# Designing a minibinder for hypoxanthine phosphoribosyltransferase

This site on hypoxanthine phosphoribosyltransferase from Sphingobacteriaceae mixes aromatic and aliphatic side chains with charged residues, asparagines and exposed backbone. A binder has to cover the greasy surface while leaving the polar groups either a partner or access to water.

Target sequence: MNPETVTVADKSFKLMISAESIAERIKVIGEQINHDFADQKPVLIGILNGCFLFMADLVKEINVDCEIAFMKVSSYHGGMESKRVITEDYDLKMDVSNRHLIIIEDIVDTGNTMRFIVDKLTARNPASVSVATLLHKPDAMEQNLDLQYVAFKIENKFVVGYGLDYKGLGRNLNEIYQVVL

Starting minibinder, 69 residues: RAYFALSERQIRLLAEIFVAAAKFYGLFPGDITEEEFKERFIAFYRRDFPGNKYFDARQIFQDFLEELQ

Co-folded model of the target and the binder:
Amino acid sequence: MNPETVTVADKSFKLMISAESIAERIKVIGEQINHDFADQKPVLIGILNGCFLFMADLVKEINVDCEIAFMKVSSYHGGMESKRVITEDYDLKMDVSNRHLIIIEDIVDTGNTMRFIVDKLTARNPASVSVATLLHKPDAMEQNLDLQYVAFKIENKFVVGYGLDYKGLGRNLNEIYQVVL
Amino acid sequence: RAYFALSERQIRLLAEIFVAAAKFYGLFPGDITEEEFKERFIAFYRRDFPGNKYFDARQIFQDFLEELQ
Repeated sequence: MNPETVTVADKSFKLMISAESIAERIKVIGEQINHDFADQKPVLIGILNGCFLFMADLVKEINVDCEIAFMKVSSYHGGMESKRVITEDYDLKMDVSNRHLIIIEDIVDTGNTMRFIVDKLTARNPASVSVATLLHKPDAMEQNLDLQYVAFKIENKFVVGYGLDYKGLGRNLNEIYQVVL
Repeated sequence: RAYFALSERQIRLLAEIFVAAAKFYGLFPGDITEEEFKERFIAFYRRDFPGNKYFDARQIFQDFLEELQ
């Protein structure tokens, strides 16, 4: 059985969302994608680093013909501002013009990274851009952005597990845990 | 009963995701091609998970990487 509390690096975390709840929500989202994108051959775009578990479990529920791609957005601080760039080695290796795109993300909190991704993809003239995120923190949202598939809306708490890390650790936990303060 | 069996398409999509994950995390074997990785994953999946007894991708990925060692 999964423990209710785990230690990741120097902090304790308590269970927030069970593996069973995650699987149930992924099933619902997969069924919705099958309905919404029937015969449209969508491109599922995983956002590195945290997308792999969510995306892998999601494709087990997808029955429509589709393609898979990945991209990475890096942030860094230069001078007084932070910048986002698409990392060249992890940019899309396909033409997405006139394609239906579904971005697969582990969490949307402020929405700043997702706004950047949506804007960059929209500039490539796709037929549509949709967002599927495992987690959303609505109270942290700073952007006007449509999220078409949200597995869980959570409080503005720090979380680990199921692809989400703390200090590079905890991604391989099969449940989602929130920090104990 | 095997209600959780993945279709051929689903197994191939999962294989593509696992190629990307293995490369990203530095776990991809240096002596095989991406196509060989996918073919070995499909064979492994059909051998060990015919009824899709695992419900999460984490365990499938870990077990396959151990198979490749």

Structures and effects on binding alike come from a prediction model, so they are plausible estimates and not measurements.

In the starting model, the binder's helix 1 lies across target F52, A56, V59, I68 and F70. Near its beginning, binder R9 and Q10 hydrogen-bond to the target backbone between K60 and N63. Helix 3 adds binder A57 and R58, which meet target L53, A56, D57 and N174. Below, residues belong to the binder unless marked as the target's. Each trial is made on the current lead, the best design so far, and compared with it.

## 1. A20M

A20M outperforms the starting design in silico and becomes the current lead. On helix 1, A20 rests against target F52 and F70. Methionine keeps both and also reaches target Y90, while L13 loses touch with target C66. A long, flexible, nonpolar side chain probably fills the space among these aromatic rings better than a methyl group can.

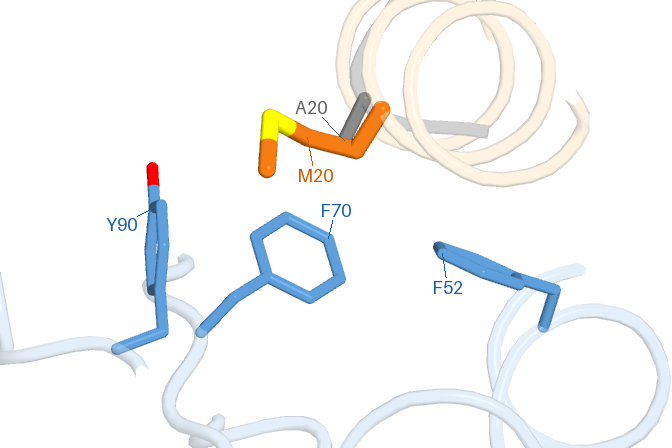
A20M beside target F52, F70 and Y90, with the old side chain gray, the new one orange and target residues blue. These views use one predicted model apiece and draw its polar contacts as dashes; the text follows the consensus of the predictions, so the two can differ.

## 2. K53R

With K53R, the design ties the current lead in silico, so the swap is not kept. Neither lysine nor arginine makes a lasting contact with the target from this loop position, and the positive charge is unchanged.

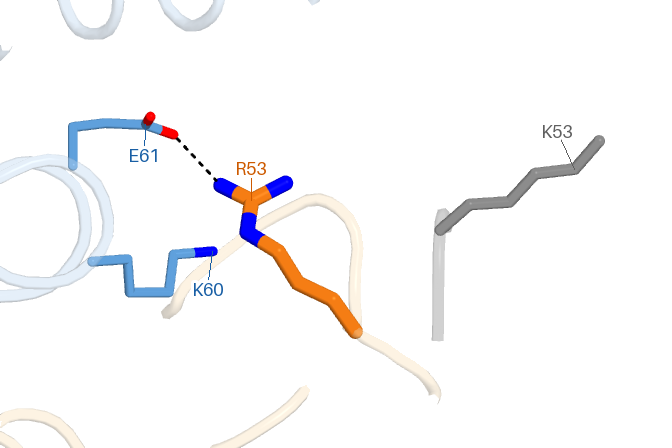
K53R with target K60 and E61, the old binder superimposed on the new pose.

## 3. E16Q

E16Q makes no appreciable difference in silico, and E16 stays. Both side chains lean on target I68 from helix 1. The contact probably uses the methylene groups they share and owes little to charge.

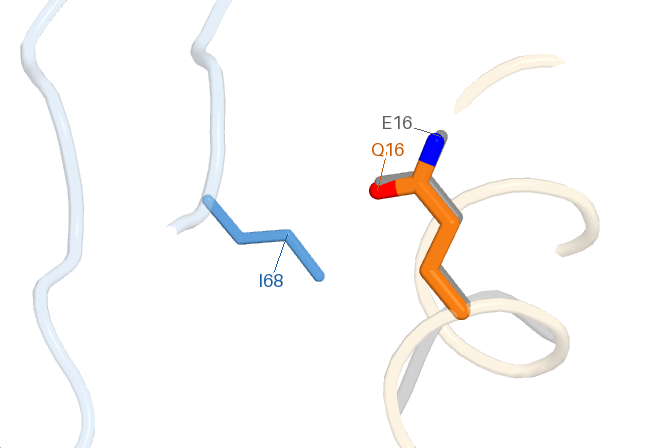
E16Q next to target I68.

## 4. L6V, E16A and M20R

Together, L6V, E16A and M20R underperform in silico and are dropped. Loop residue 6 still meets target K60, and residue 16 still meets target I68. R20 stays against target F52 and F70 but gives up target Y90, and F24 separates from target L48. Placing a charge among aromatic rings is a plausible cost, though the trial does not isolate it.

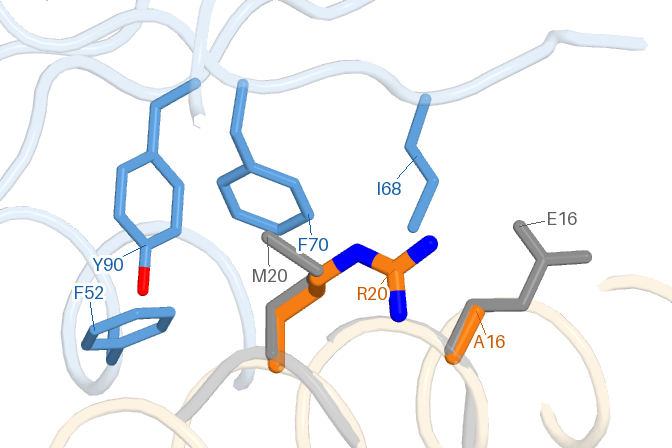
M20R and E16A with target F52, I68, F70 and Y90.

## 5. F55Y

The F55Y variant runs level with the current lead in silico and is set aside. Loop residue F55 only grazes target K60, whereas Y55 hydrogen-bonds to it through the binder backbone. That bond does not use the added hydroxyl, which may be why tyrosine offers no advantage.

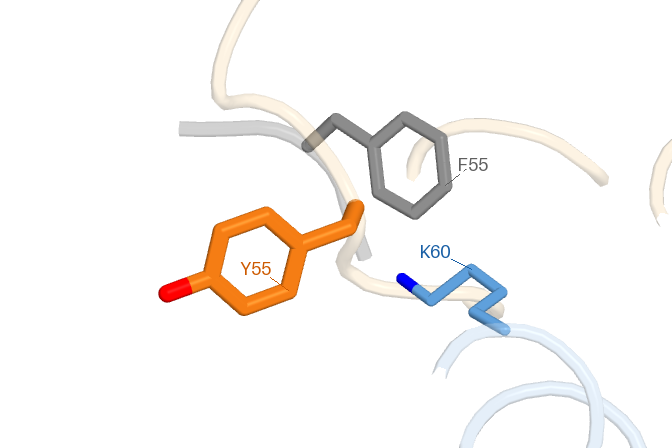
F55Y near target K60.

## 6. E16F, Y25N and R58T

Combining E16F, Y25N and R58T gives a design that underperforms severely in silico and is discarded. In the current lead, E16 touches target I68, while Y25 on the same helix lies against target F52 and R171 and bonds to the backbone of target N49. On helix 3, R58 contacts target L53, N172 and N174.

The variant cannot be placed reliably on the target, so its contacts are unknown. Asparagine and threonine may be too short to replace the long side chains, but no single swap can be blamed.

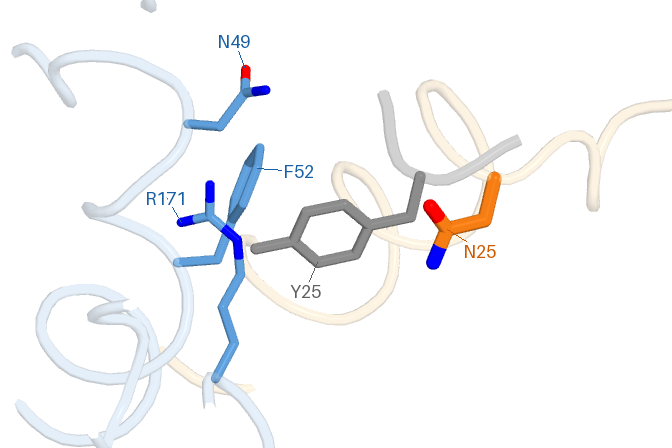
Y25N with target N49, F52 and R171, the variant superimposed on the earlier design's pose.

## 7. R9Q

R9Q matches the current lead in silico, and arginine remains. At the start of helix 1, R9 forms a salt bridge with target D65 and bonds to the backbone of target N63. Glutamine bonds instead to the backbone of target V64 and C66. This target loop seems to accept either polar arrangement.

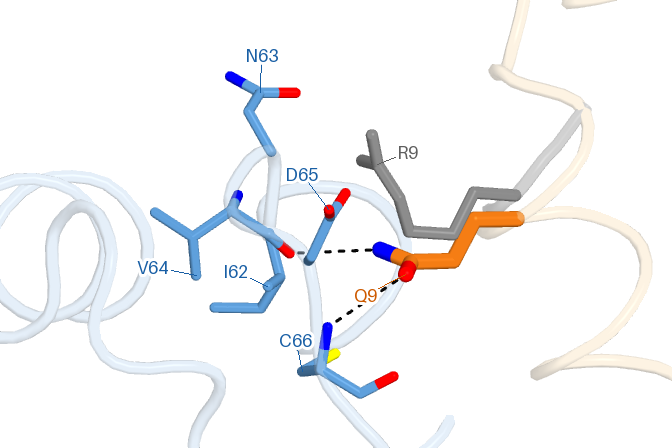
R9Q alongside target I62, N63, V64, D65 and C66.

## 8. L13E, E16L and A21E

The helix 1 swaps L13E, E16L and A21E underperform by a wide margin in silico, and none is kept. E13 inherits leucine's contacts with target V59 and I68, and E21 inherits alanine's with target F52. Residue 16 leaves target I68 and only brushes target F70. The binder shifts, breaking the salt bridge from R9 to target D65 and pulling M20 off target F52. Carboxylates pressed against nonpolar surface are a likely cause, since they lose water without gaining a partner.

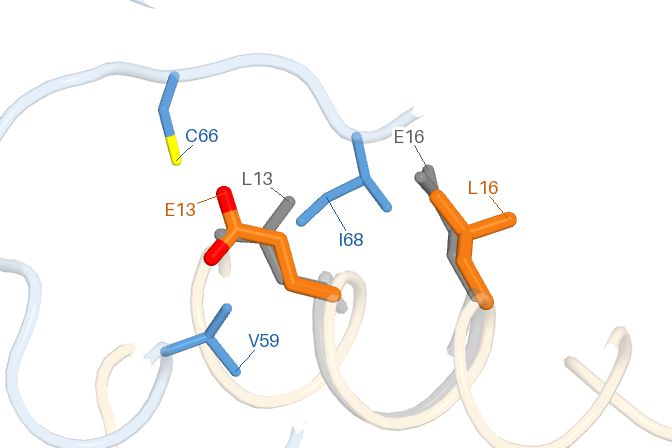
L13E and E16L with target V59, C66 and I68.

## 9. A21E

On its own, A21E also underperforms heavily in silico and is rejected. Glutamate sits against target F52 as alanine does, and a new contact between F24 and target K72 does not compensate. This swap alone is therefore enough for a large predicted loss, although that does not clear its companions in trial 8. Charge, bulk or both probably suit the aromatic neighbour poorly.

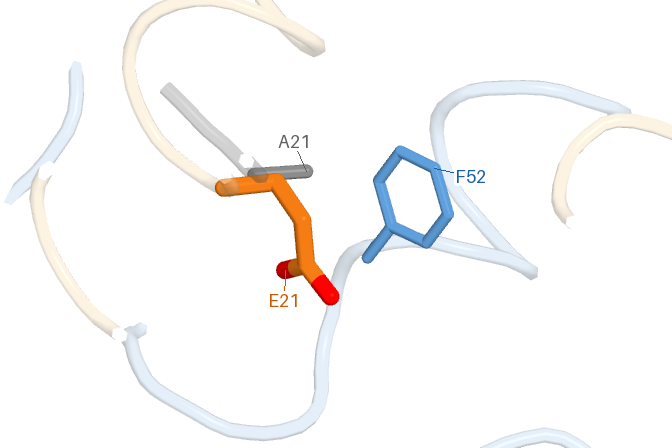
A21E beside target F52.

## 10. F18T

F18T underperforms in silico, so phenylalanine stays. F18 reaches from helix 1 to target A56, while threonine makes no consistent contact. Elsewhere, D56 gains a hydrogen bond to target N174, and F61 settles against target L53 and A56. The large ring may both cover the target and support the binder's own helix packing, in ways these new contacts do not replace.

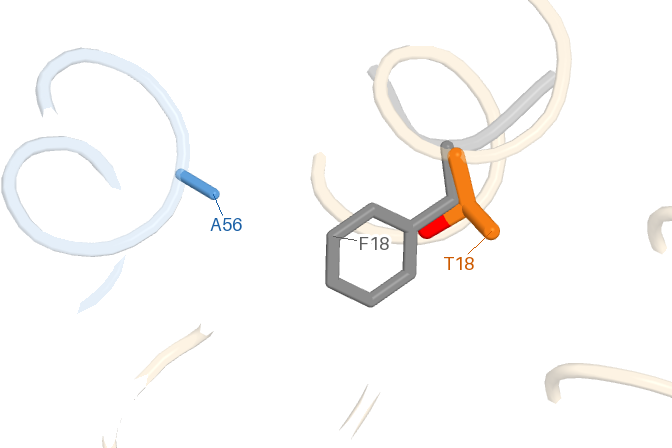
F18T near target A56.

## 11. R9H, F24E and F55I

R9H, F24E and F55I together leave performance about unchanged in silico and are not adopted. H9 exchanges arginine's contacts with target N63 and D65 for a bond to the backbone of target C66. On helix 1, E24 retains target L48, N49 and F52, loses target Y90 and forms a salt bridge with target K72. The I55 backbone bonds to target K60, and Q10 adds a bond to the backbone of target V59.

Gains and losses may cancel here. Glutamate is perhaps easier to accommodate at position 24 than at 21 because it finds an opposite charge.

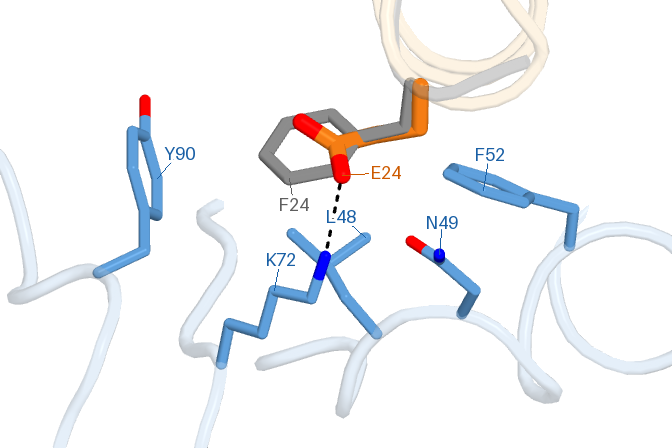
F24E among target L48, N49, F52, K72 and Y90.

## 12. L6E, Q10L and I17F

A design carrying L6E, Q10L and I17F greatly underperforms in silico and goes no further. In the current lead, L6 touches target K60, and Q10 bonds to target N63 and the backbone of target K60 and I62. I17 nestles among target M55, A56, V59 and I68.

No dependable binding geometry emerges for the variant. Leucine cannot make glutamine's side-chain hydrogen bonds, and phenylalanine may crowd the middle of helix 1, but the swaps' separate effects are unresolved.

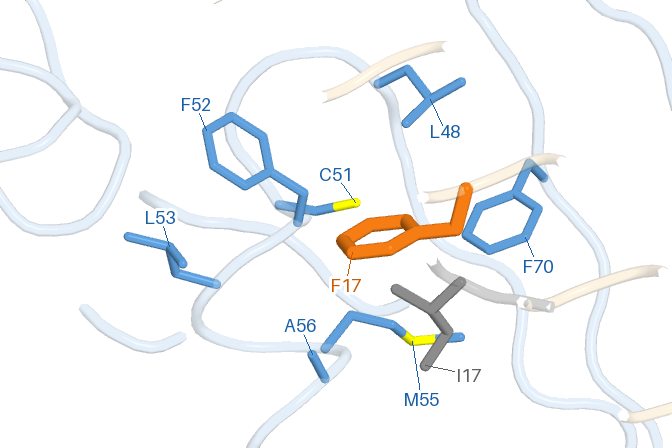
I17F with target L48, C51, F52, L53, M55, A56 and F70.

## 13. A57K, R58Q and Q62R

On helix 3, A57K, R58Q and Q62R jointly underperform in silico and are left behind. K57 keeps target A56, adds target L53 and trades alanine's backbone bond to target D57 for a salt bridge. Q58 stays by target L53 and hydrogen-bonds to target N172 and N174, which arginine touches. Residue 62 loses its faint contact with target N172.

These local changes do not explain the result. The cost may lie on helix 1, where F18 leaves target A56 and Y25 leaves target R171.

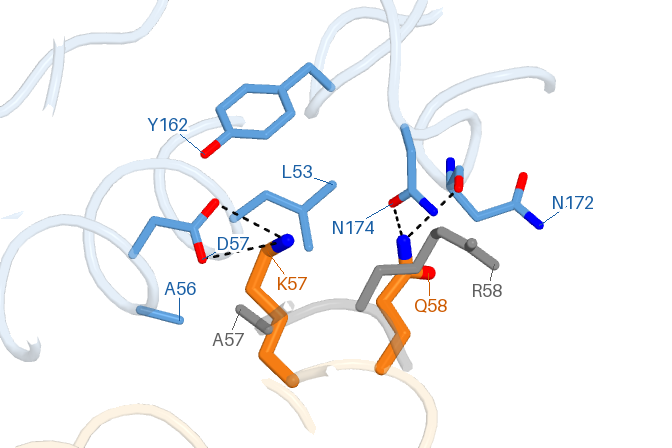
A57K and R58Q with target L53, A56, D57, Y162, N172 and N174.

## 14. I17V, K53R and D56P

I17V, K53R and D56P together outperform the current lead in silico, and all are carried forward with A20M. V17 keeps target A56 but lets go of target M55, V59 and I68. In the loop, residue 53 still has no stable partner, and P56 skims target D57 and K60 without aspartate's light touch on target N174. Contacts appear between R9 and target V64, L13 and target C66, and Y54 and target A23.

The smaller valine may let helix 1 settle differently, and proline may stiffen the loop before helix 3. K53R is neutral alone in trial 2, but the credit here belongs to the combination.

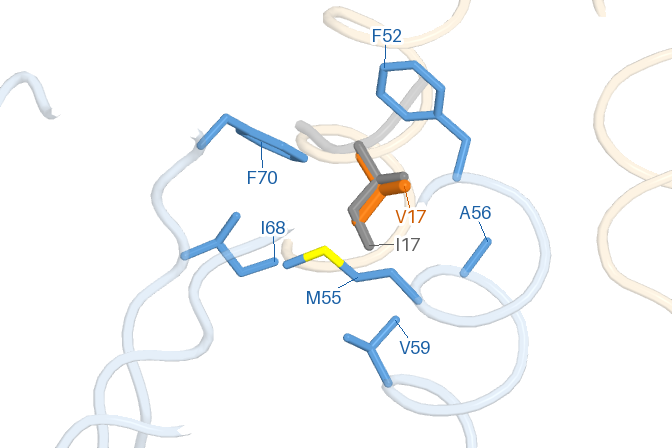
I17V with target F52, M55, A56, V59, I68 and F70.

## 15. E16Q

Repeated on the new lead, E16Q again comes out even in silico and is not retained. Either residue touches target I68, which supports the view that charge matters little here.

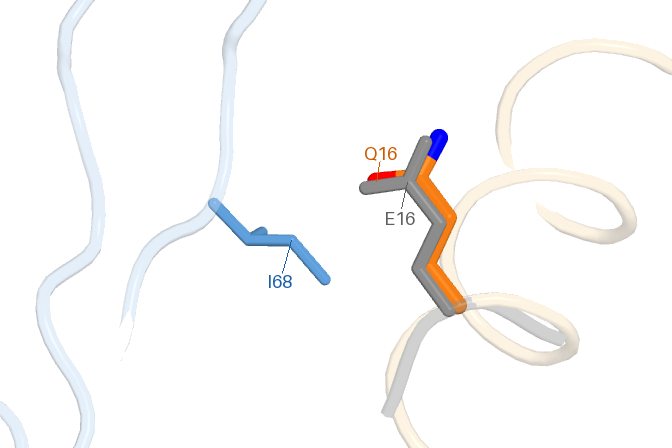
E16Q beside target I68.

## 16. F24E, R58L and Q59D

With F24E, R58L and Q59D, the design underperforms in silico, and the current lead stands. E24 again trades target Y90 for a salt bridge with target K72. L58 keeps arginine's packing and adds target L173, but forfeits hydrogen bonds to target N172 and N174. Residue 59 on helix 3, previously without a steady partner, now bonds to target N174.

Y25 gains a bond to the backbone of target N49, and the R53 backbone gains one to target K60. However, Y54 loses target A23, D57 and K60. The losses at positions 54 and 58 may outweigh the gains.

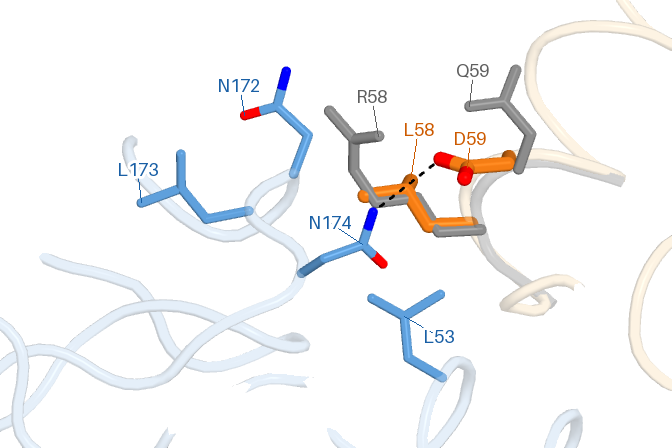
R58L and Q59D with target L53, N172, L173 and N174.

## 17. I60M

The single swap I60M underperforms in silico and is dropped. On helix 3, I60 hardly reaches target K60, and methionine holds no target contact. Yet R9 loses target V64, and Y54 loses target A23 and its bond to target D57. The effect looks indirect, with isoleucine perhaps bracing the fold that positions the loop.

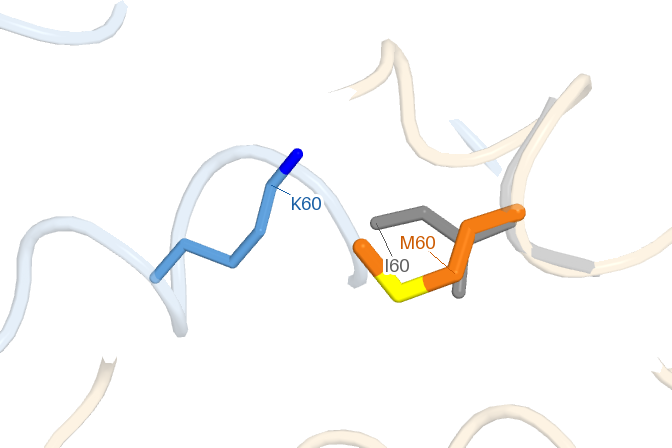
Binder swap I60M with target K60.

## 18. A21M

A21M underperforms the current lead in silico, so alanine is retained. Methionine keeps target F52 and adds target L53, but Y54 comes away from target A23, D57 and K60. Since both glutamate and methionine fare worse than alanine, position 21 probably has little room for a larger side chain.

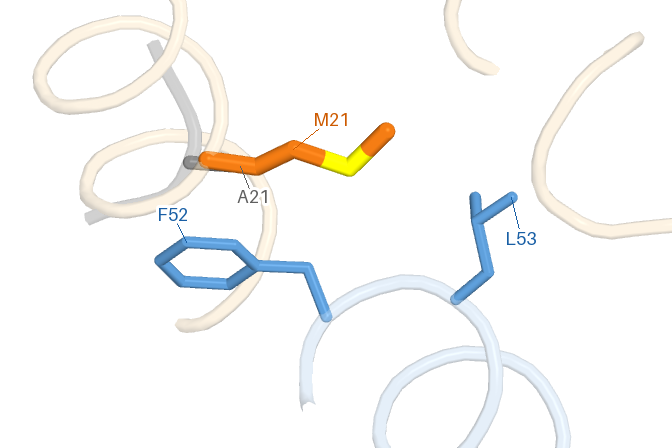
A21M next to target F52 and L53.

## The final design

The best design overall comes from trial 14 and carries I17V, A20M, K53R and D56P. It far outperforms the starting design in silico, and its interface is predicted with confidence.

Final sequence: RAYFALSERQIRLLAEVFVMAAKFYGLFPGDITEEEFKERFIAFYRRDFPGNRYFPARQIFQDFLEELQ

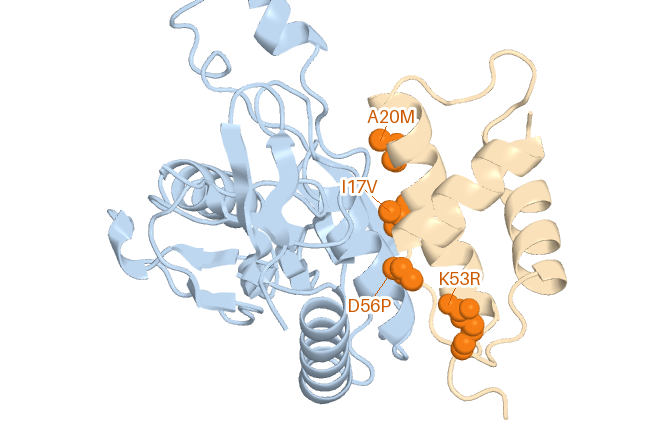
The whole final complex, with the target pale blue, the binder pale orange and side chains that differ from the start as orange spheres.

## What this target wants from a binder

The predictions favor a nonpolar face on helix 1, sized to the surface beneath it. L13, L14, V17 and F18 cover the patch around target A56 and V59. Position 20 benefits from a long nonpolar side chain spanning target F52, F70 and Y90, while position 21 does best with small alanine. F24 and Y25 complete the cover of target F52.

Around that face, the favored models use polar side chains: Q10 for the target backbone at K60 and I62, Y54 for target D57, and R58 for target N172 and N174. The backbones of F55 and A57 bond to target K60 and D57, respectively. Positions 9, 16, 53 and 55 tolerate the single swaps tried.

The predictions argue against charge or bulk at position 21, shrinking F18 to threonine, and changes such as I60M that loosen Y54 from the target. Combined swaps also suggest, less firmly, avoiding charge at positions 13 and 20, a large ring at 17, and the removal of Q10, Y25 or R58.